The target is a Pseudomonas protein of the peptidase inhibitor I78 family, or possibly one domain of it. The site combined its N-terminal stretch, a helix end with the adjoining loop, a second loop and the C-terminal strand.

Target sequence: MTTDILGPIRHLIGNRYVPGVKAYISELTGFTIVTGPDEITTSEVNPKRLKIRCDSTGYISSFHIG

The starting nanobody, of 126 residues: QVQLQESGGGLVQAGGSLRLSCAASERIDDDYIVGWFRQGPGKEREFAAAILWFNGFPYYADSVKGRFTISRDNDKNTVYLQMNSLKPDDTAVYYCAAYSIGNIYDVDDEKYYDYWGQGTQVTVSS

This is the structural model for those sequences.
Amino acid sequence: MTTDILGPIRHLIGNRYVPGVKAYISELTGFTIVTGPDEITTSEVNPKRLKIRCDSTGYISSFHIG
Amino acid sequence: QVQLQESGGGLVQAGGSLRLSCAASERIDDDYIVGWFRQGPGKEREFAAAILWFNGFPYYADSVKGRFTISRDNDKNTVYLQMNSLKPDDTAVYYCAAYSIGNIYDVDDEKYYDYWGQGTQVTVSS
């Protein structure tokens, strides 16, 4: 079994993104800066930020810390 | 360079408790994972627990969930492993280790850890 920082939220991949999911992700990972796929962020790498990425149809495809 | 030093190991009866400490020689950056691995007699080293430094979020191997608690003290630059309800199978040398996350989110794979302590022996007698 692999233990992973993103493991608690990996089950969300493939689900349709809704903005309310950010609070859920924050609770499950401890990240207080969680950004959705269309949110404007600075270009700086931020190791305390969790980015939600979606495919072209609005389904969650991956997560990235930075 | 970060240097890690474990302490708090010893001999304890089954059912007892110990608290391990891991002190870092310099400030641990927010993007670090600090973890505990253990190696029992005749066994391969295995993951026990880890903590994400900036938010204190813990991760546990299934074998220790509910019995071990990992925590950190930002001001003391120290990670703790509170071990309760100890069993003889918990007998091992416990190693503290650390790595910077980057794009490596697997916290349980020892090959990603760049810094290692010398280890502290925990012996649990029946």

Residues are numbered sequentially along each chain, not by an antibody scheme. All structures and outcomes here are a model's predictions, plausible but never checked by experiment.

At the start, the binder's CDR3 lay along target Thr2 to Leu6, pairing backbones with Thr3 and Ile5. CDR2 covered target Leu28 to Phe31, and CDR1 met target Pro47 and Lys48. Each variant was compared with the baseline, the best design up to then.

## Variant 1: positions 28, 57, 103 and 108

The binder received leucine in place of Ile28 and Phe57, isoleucine in place of Asn103, and serine in place of Asp108. Ile28 and Asn103 had no steady contacts. Phe57 had covered target Leu28 to Gly30, while Asp108 had touched target Thr2 and hydrogen-bonded to the Thr3 backbone.

The variant was predicted to bind worse, and the model could not place it reliably. Shrinking two contacting side chains may have been responsible.

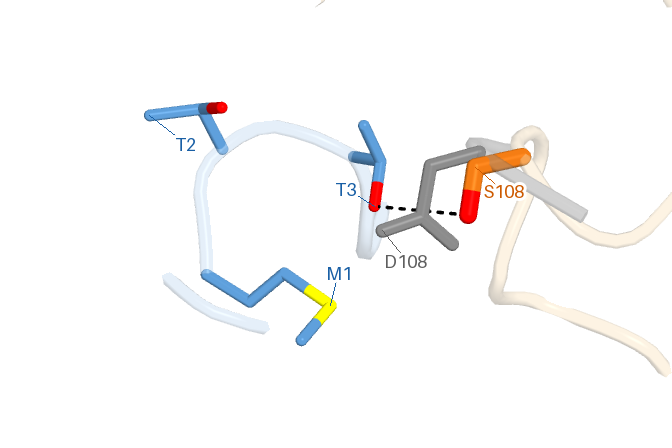
Serine in place of Asp108 near target Met1, Thr2 and Thr3, with the old side chain gray, the new one orange and target residues blue. Throughout, dashed lines are the polar contacts of just the one model drawn; the text follows the consensus of the predictions, so the two can differ.

## Variant 2: positions 52 and 59

Next, in CDR2, came isoleucine in place of Leu52, which had rested on target Phe31, and valine in place of Tyr59, which had lain against target Thr3 and Ile5.

The result was a large predicted loss, with no dependable pose. Valine probably could not span the distance the ring had covered, though isoleucine's different branching may also have mattered.

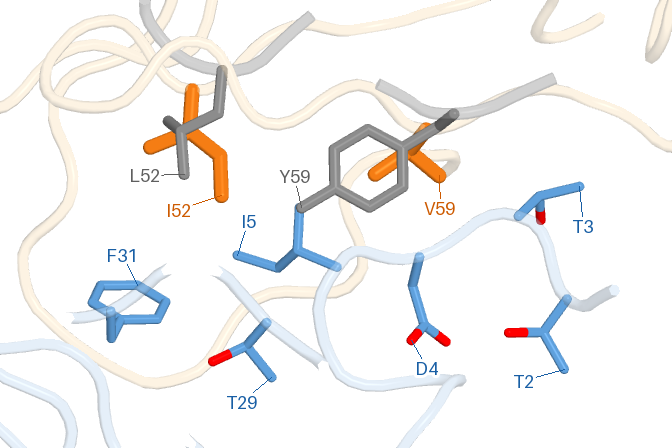
Valine in place of Tyr59 and isoleucine in place of Leu52, with target Thr3, Ile5 and Phe31.

## Variant 3: positions 31 and 106

This variant had glycine in place of Asp31, which had touched target Pro47, and glutamate in place of Asp106, which had touched target Thr2 and sat near the like charge of target Asp4.

It was predicted to bind better and became the baseline. Gly31 only grazed Pro47, while Glu106 kept the Thr2 contact without crowding Asp4. The longer side chain may have eased repulsion, but neither change was tested alone.

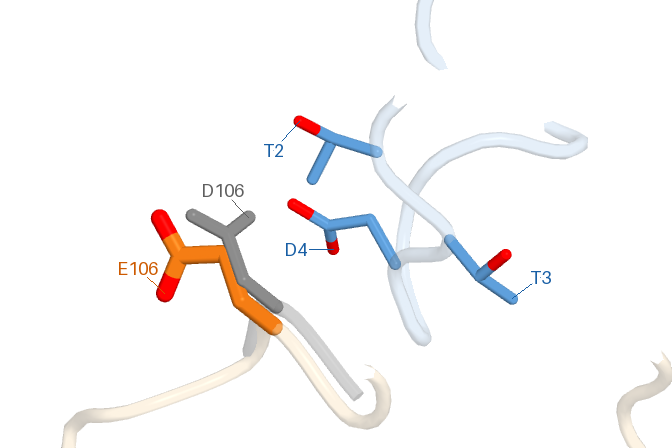
Glutamate in place of Asp106, with target Thr2, Thr3 and Asp4.

## Variant 4: position 101

The only change was phenylalanine in place of Ile101, a CDR3 residue that had leaned on target Ile5.

A predicted gain followed, and the change was kept. The ring reached target Pro47 and Ile65 as well as Ile5, probably burying more nonpolar surface. Nearby, binder Val107 shifted from target Ile5 to Asp4, and binder Tyr105 lost its hydrogen bond to target His64.

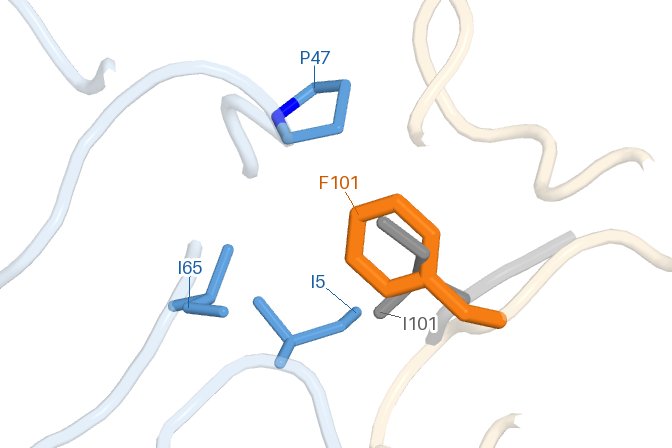
Phenylalanine in place of Ile101, with target Ile5, Pro47 and Ile65.

## Variant 5: positions 57 and 108

Here the binder took histidine in place of Phe57, then lying on target Leu28 and Thr29, and serine in place of Asp108, the partner of target Thr2 and Thr3.

Predicted binding fell sharply, and no clear pose emerged. Histidine is more polar than phenylalanine and serine reaches less far than aspartate, so either could have loosened the fit.

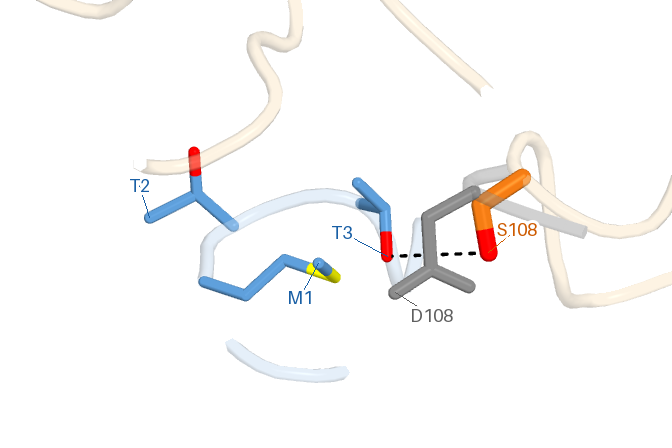
Serine in place of Asp108, beside target Met1, Thr2 and Thr3.

## Variant 6: positions 54, 59, 106 and 108

The changes were methionine in place of Phe54, phenylalanine in place of Tyr59, threonine in place of Glu106 and tyrosine in place of Asp108. Phe54 had packed against target Phe31 and Lys48, and the others had lined target Thr2 to Ile5.

The variant was predicted to bind far worse. Its placement was uncertain, and with both regions altered, the cause could not be singled out.

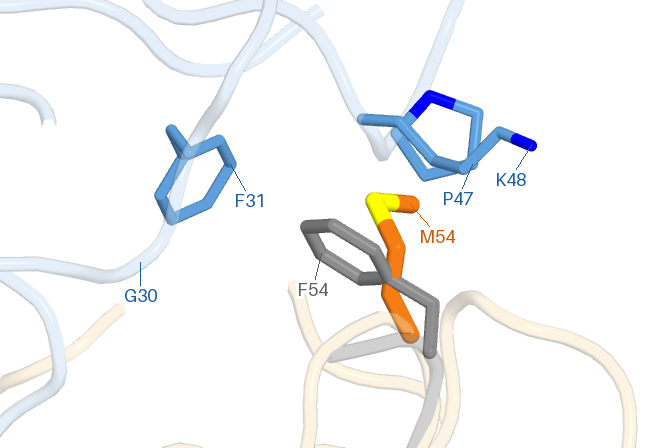
Methionine in place of Phe54, laid onto the earlier pose near target Phe31 and Lys48.

## Variant 7: positions 52 and 54

CDR2 received serine in place of Leu52, then touching target Ile5 and Phe31, and histidine in place of Phe54, the neighbor of target Phe31 and Lys48.

A large predicted loss resulted, and the model settled on no pose. Both changes made the cover over Phe31 more polar, which likely suited that hydrophobic ring poorly.

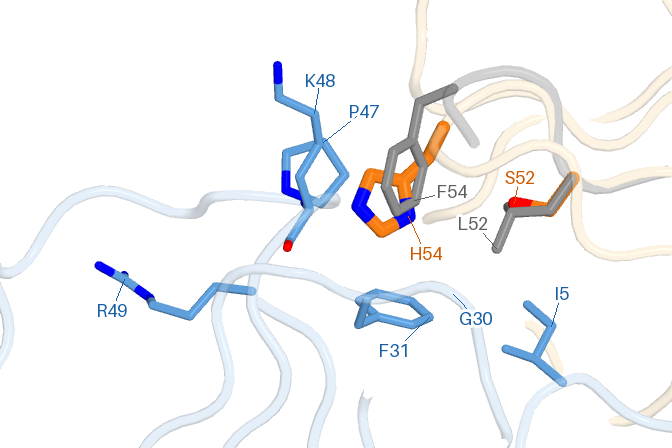
Histidine in place of Phe54 and serine in place of Leu52, laid onto the earlier pose by target Ile5, Phe31 and Lys48.

## Variant 8: positions 57, 101, 105 and 106

This variant combined tryptophan in place of Phe57, valine in place of Phe101, threonine in place of Tyr105 and asparagine in place of Glu106. On the target, Phe57 had touched Leu28 and Thr29; Phe101, Ile5, Pro47 and Ile65; and Glu106, Thr2. Tyr105 had packed against target Ile5, Leu6 and Ile65, hydrogen-bonding to the Ile5 and Ile65 backbones.

The combination was predicted to bind better, and all four changes were carried forward. Thr105 kept the backbone pairing and added hydrogen bonds to target Asp4 and Arg10. Trp57 covered target Thr29 and Gly30, Val101 retained only Ile5, and the uncharged Asn106 rested on Asp4. Binder Asn103 and Asp108 gained hydrogen bonds to target His64 and Thr3, respectively. This polar network may have outweighed the lost packing.

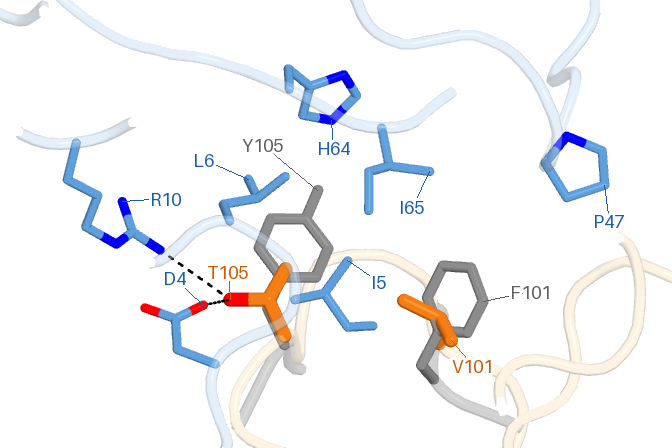
Threonine in place of Tyr105 and valine in place of Phe101, with target Asp4, Ile5, Arg10 and Ile65.

## Variant 9: positions 102 and 106

CDR3 took asparagine in place of Gly102, which had brushed target Ile65, and glutamine in place of Asn106, which had rested on target Asp4.

This brought a predicted gain and a new baseline. Gln106 stayed against Asp4 and hydrogen-bonded to target Thr3, plausibly through its extra length. Asn102 made no lasting contact but may have reshaped the loop, since binder Asn103 now touched target Ile65 and binder Thr105 touched target Ile5.

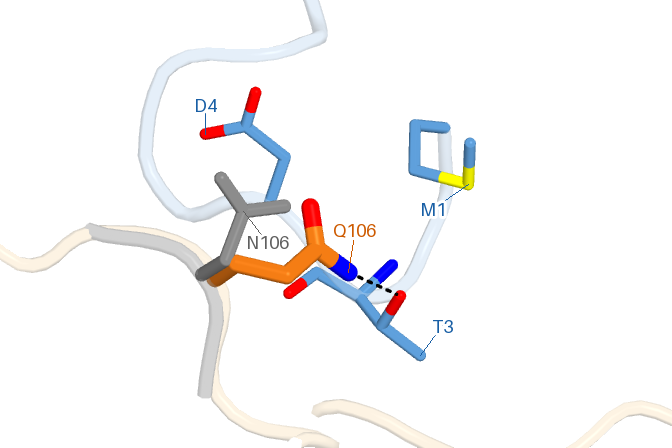
Glutamine in place of Asn106, with target Met1, Thr3 and Asp4.

## Variant 10: positions 54 and 55

The binder was given tyrosine in place of Phe54, which had lain against target Phe31 and Lys48, and glutamine in place of Asn55, which had hydrogen-bonded to the target's Gly30 backbone.

It was predicted to bind much worse. Yet Tyr54 kept its packing and added hydrogen bonds to target Thr32, while Gln55 bonded to the target's Thr29 backbone. Binder Val101 moved from target Ile5 to Ile65. The contacts did not readily explain so large a drop.

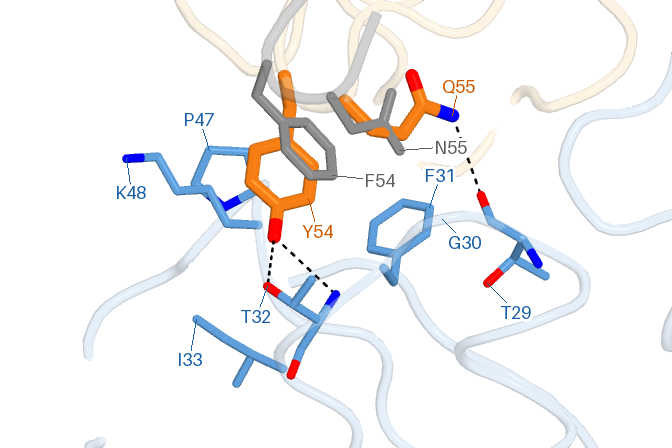
Tyrosine in place of Phe54 and glutamine in place of Asn55, with target Thr29 to Thr32 and Lys48.

## Variant 11: positions 57, 103, 105 and 106

This set comprised phenylalanine in place of Trp57, isoleucine in place of Asn103, tyrosine in place of Thr105 and aspartate in place of Gln106. Trp57 had covered target Leu28 to Gly30. The others had hydrogen-bonded to the target: Asn103 to His64 and Ile65, Thr105 to Asp4, Ile5 and Arg10, and Gln106 to Thr3.

The predicted loss was large, with no trustworthy pose. Much of CDR3's polar network had probably gone at once.

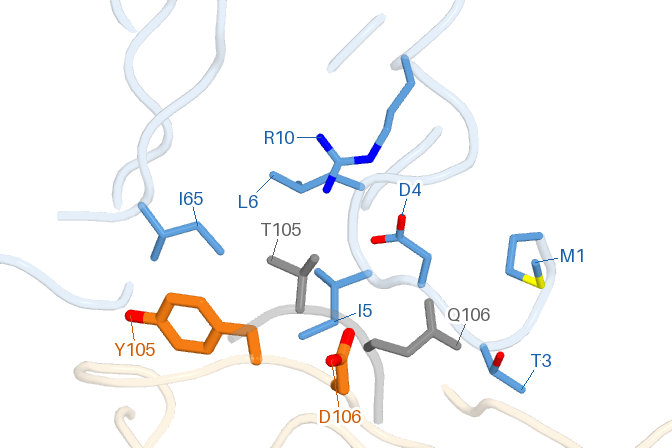
Tyrosine in place of Thr105 and aspartate in place of Gln106, laid onto the earlier pose near target Thr3, Asp4 and Arg10.

## Variant 12: position 105

Tyrosine in place of Thr105 was then tried alone, at the residue whose hydroxyl had linked target Asp4 and Arg10.

This was predicted to bind worse. Tyrosine kept the backbone pairing with target Ile5 and reached Ile65, but the Asp4 and Arg10 bonds disappeared, as did binder Asn103's hold on target Ile65. The ring apparently took over its neighbor's site while giving up threonine's own partners.

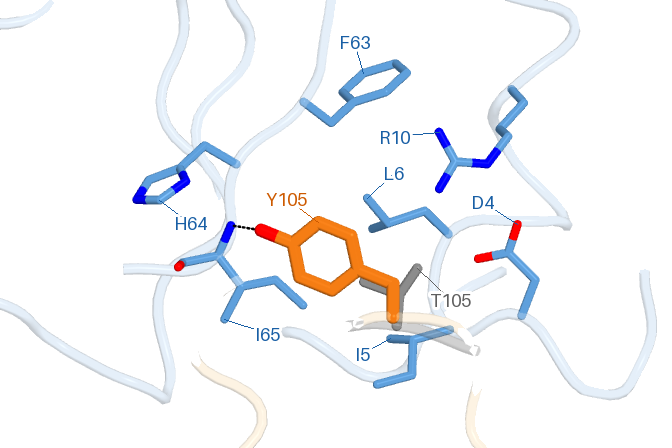
Tyrosine in place of Thr105, with target Asp4, Arg10, His64 and Ile65.

## Variant 13: positions 54 and 106

Leucine in place of Phe54, the ring against target Phe31 and Lys48, was paired with glutamate in place of Gln106, the amide beside target Thr3 and Asp4.

Binding was predicted to be far worse, and the pose was unresolved. Glutamate returned a negative charge near Asp4, but earlier baselines had tolerated it, so losing the ring may have mattered too.

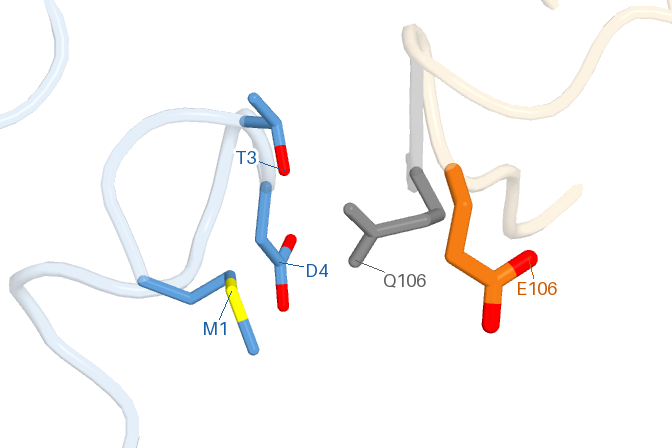
Glutamate in place of Gln106, laid onto the earlier pose beside target Thr3 and Asp4.

## Variant 14: positions 31, 101, 105 and 106

The binder carried aspartate in place of Gly31, isoleucine in place of Val101, tyrosine in place of Thr105 and serine in place of Gln106. Gly31 had skimmed target Pro47, Val101 had touched target Ile5, and the last two had supplied hydrogen bonds to target Thr3, Asp4 and Arg10.

A steep predicted loss followed, without a reliable placement. Tyrosine had been unfavorable alone, and serine was probably too short to replace glutamine's bond.

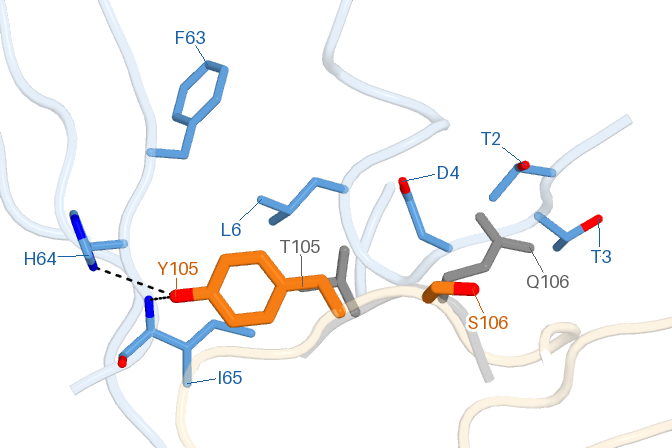
Tyrosine in place of Thr105 and serine in place of Gln106, with target Thr3, Asp4 and Ile65.

## Variant 15: position 55

The single change was glutamine in place of Asn55, the hydrogen-bond partner of the target's Gly30 backbone.

The outcome was a predicted loss. The bond moved to target Thr29, and binder Val101 and Thr105 stopped packing on target Ile5, so the longer amide may have nudged the whole binder. The drop was smaller than in variant 10, suggesting that tyrosine at 54 had added a cost there.

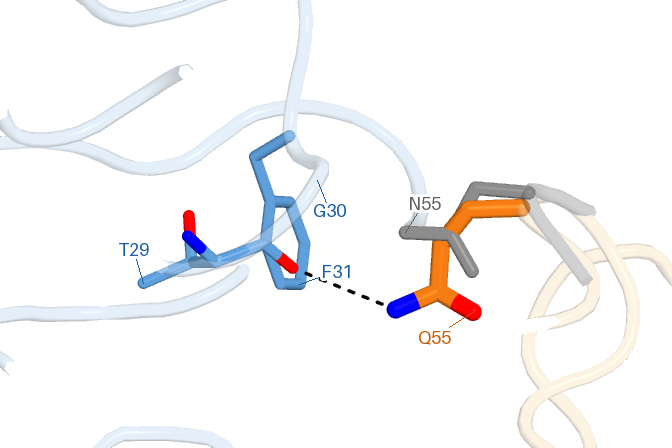
Glutamine in place of Asn55, with target Thr29, Gly30 and Phe31.

## Variant 16: position 57

This variant had only phenylalanine in place of Trp57, the ring over target Leu28, Thr29 and Gly30.

It was predicted to bind worse. Phenylalanine touched the same residues, so the contacts alone gave no explanation. Tryptophan's broader face may simply have covered the helix end more fully.

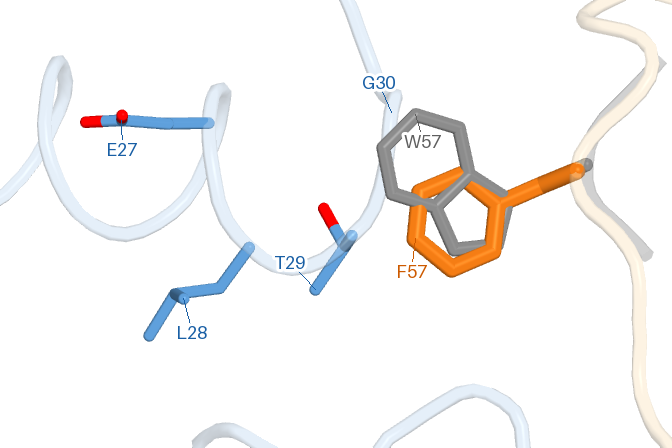
Phenylalanine in place of Trp57, with target Glu27 to Gly30.

## Variant 17: positions 54, 55, 105 and 107

The changes were isoleucine in place of Phe54 and Thr105, threonine in place of Asn55, and glutamate in place of Val107. Phe54 and Asn55 had held target Gly30, Phe31 and Lys48. Thr105 had bonded to target Asp4 and Arg10, and Val107 had paired backbones with target Thr3 while packing against Thr3 and Ile5.

The prediction was for far worse binding, with no convincing pose. Likely contributors included the missing hydroxyl at 105 and a charge set against hydrophobic Ile5.

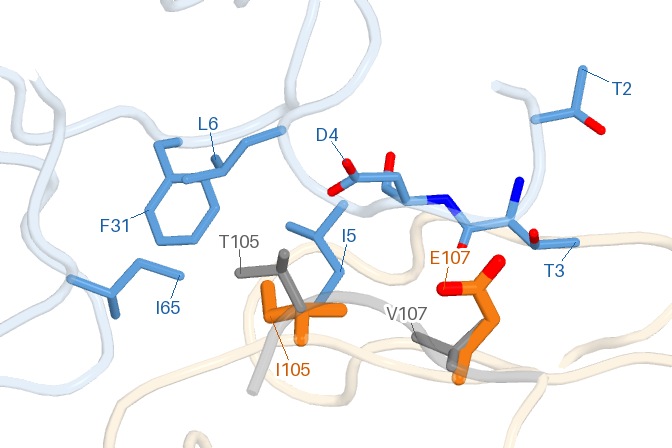
Isoleucine in place of Thr105 and glutamate in place of Val107, laid onto the earlier pose along target Thr2 to Leu6.

## Variant 18: position 106

Aspartate in place of Gln106 altered the residue that had bonded to target Thr3 and rested on Asp4.

A predicted loss resulted. Both contacts vanished, and the new carboxylate sat close to that of Asp4. Shorter reach and charge repulsion probably acted together.

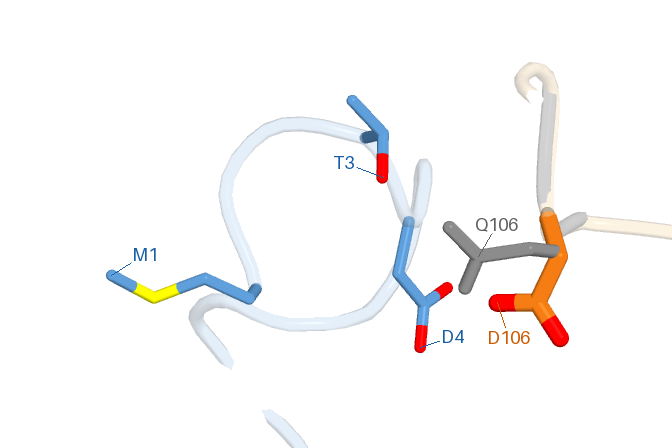
Aspartate in place of Gln106, with target Met1, Thr3 and Asp4.

## Variant 19: positions 57 and 103

The binder received leucine in place of Trp57, which had covered target Leu28 to Gly30, and serine in place of Asn103, which had hydrogen-bonded to target His64 and the Ile65 backbone.

It was predicted to bind far worse. Leu57 scarcely reached the target, Ser103 held no steady contact, and binder Val101 and Thr105 lost their packing on target Ile5. Both replacements seemed too small for their sites.

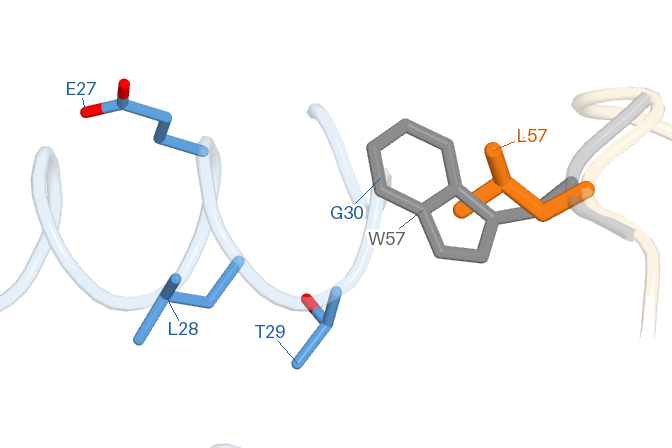
Leucine in place of Trp57, with target Glu27 to Gly30.

## What this target wants

The best design was variant 9: QVQLQESGGGLVQAGGSLRLSCAASERIDDGYIVGWFRQGPGKEREFAAAILWFNGWPYYADSVKGRFTISRDNDKNTVYLQMNSLKPDDTAVYYCAAYSVNNITQVDDEKYYDYWGQGTQVTVSS

It differed from the start by Gly31, Trp57, Val101, Asn102, Thr105 and Gln106. It was predicted to bind far better, with a confidently modelled interface.

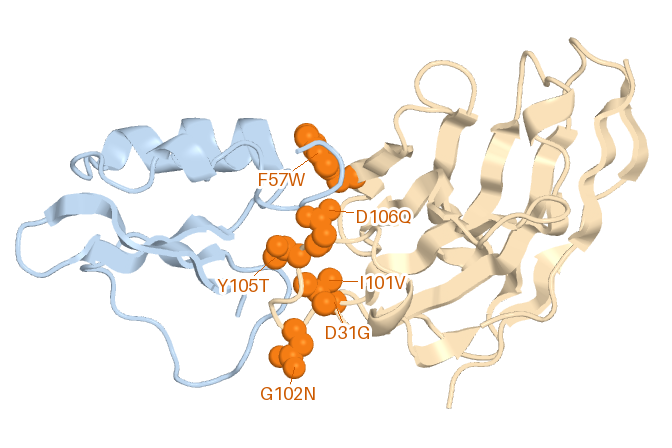
The final complex, with the target pale blue, the binder pale orange and side chains that differ from the start as orange spheres.

The predictions favored a CDR3 that paired backbones with target Ile5 and Thr3 through binder positions 105 and 107. Around that pairing they preferred polar side chains of suitable reach: threonine at 105 for target Asp4 and Arg10, glutamine at 106 for Thr3, and asparagine at 103 for His64 and Ile65. Binder Asp108 also bonded to target Thr3, while Ile33, Tyr59, Val101 and Val107 gave target Ile5 nonpolar cover.

In CDR2, the predictions favored tryptophan at 57 over the target's helix end and the short amide of Asn55 at target Gly30. Binder Leu52 and Phe54 covered target Phe31, and every variant replacing either fared far worse, though always alongside other changes. Binder Asp30, never varied, kept a salt bridge with target Lys48.

The clearest things to avoid, each a predicted loss on its own, were aspartate at 106 beside target Asp4, tyrosine's bulk at 105, a longer amide at 55 and the smaller phenylalanine ring at 57.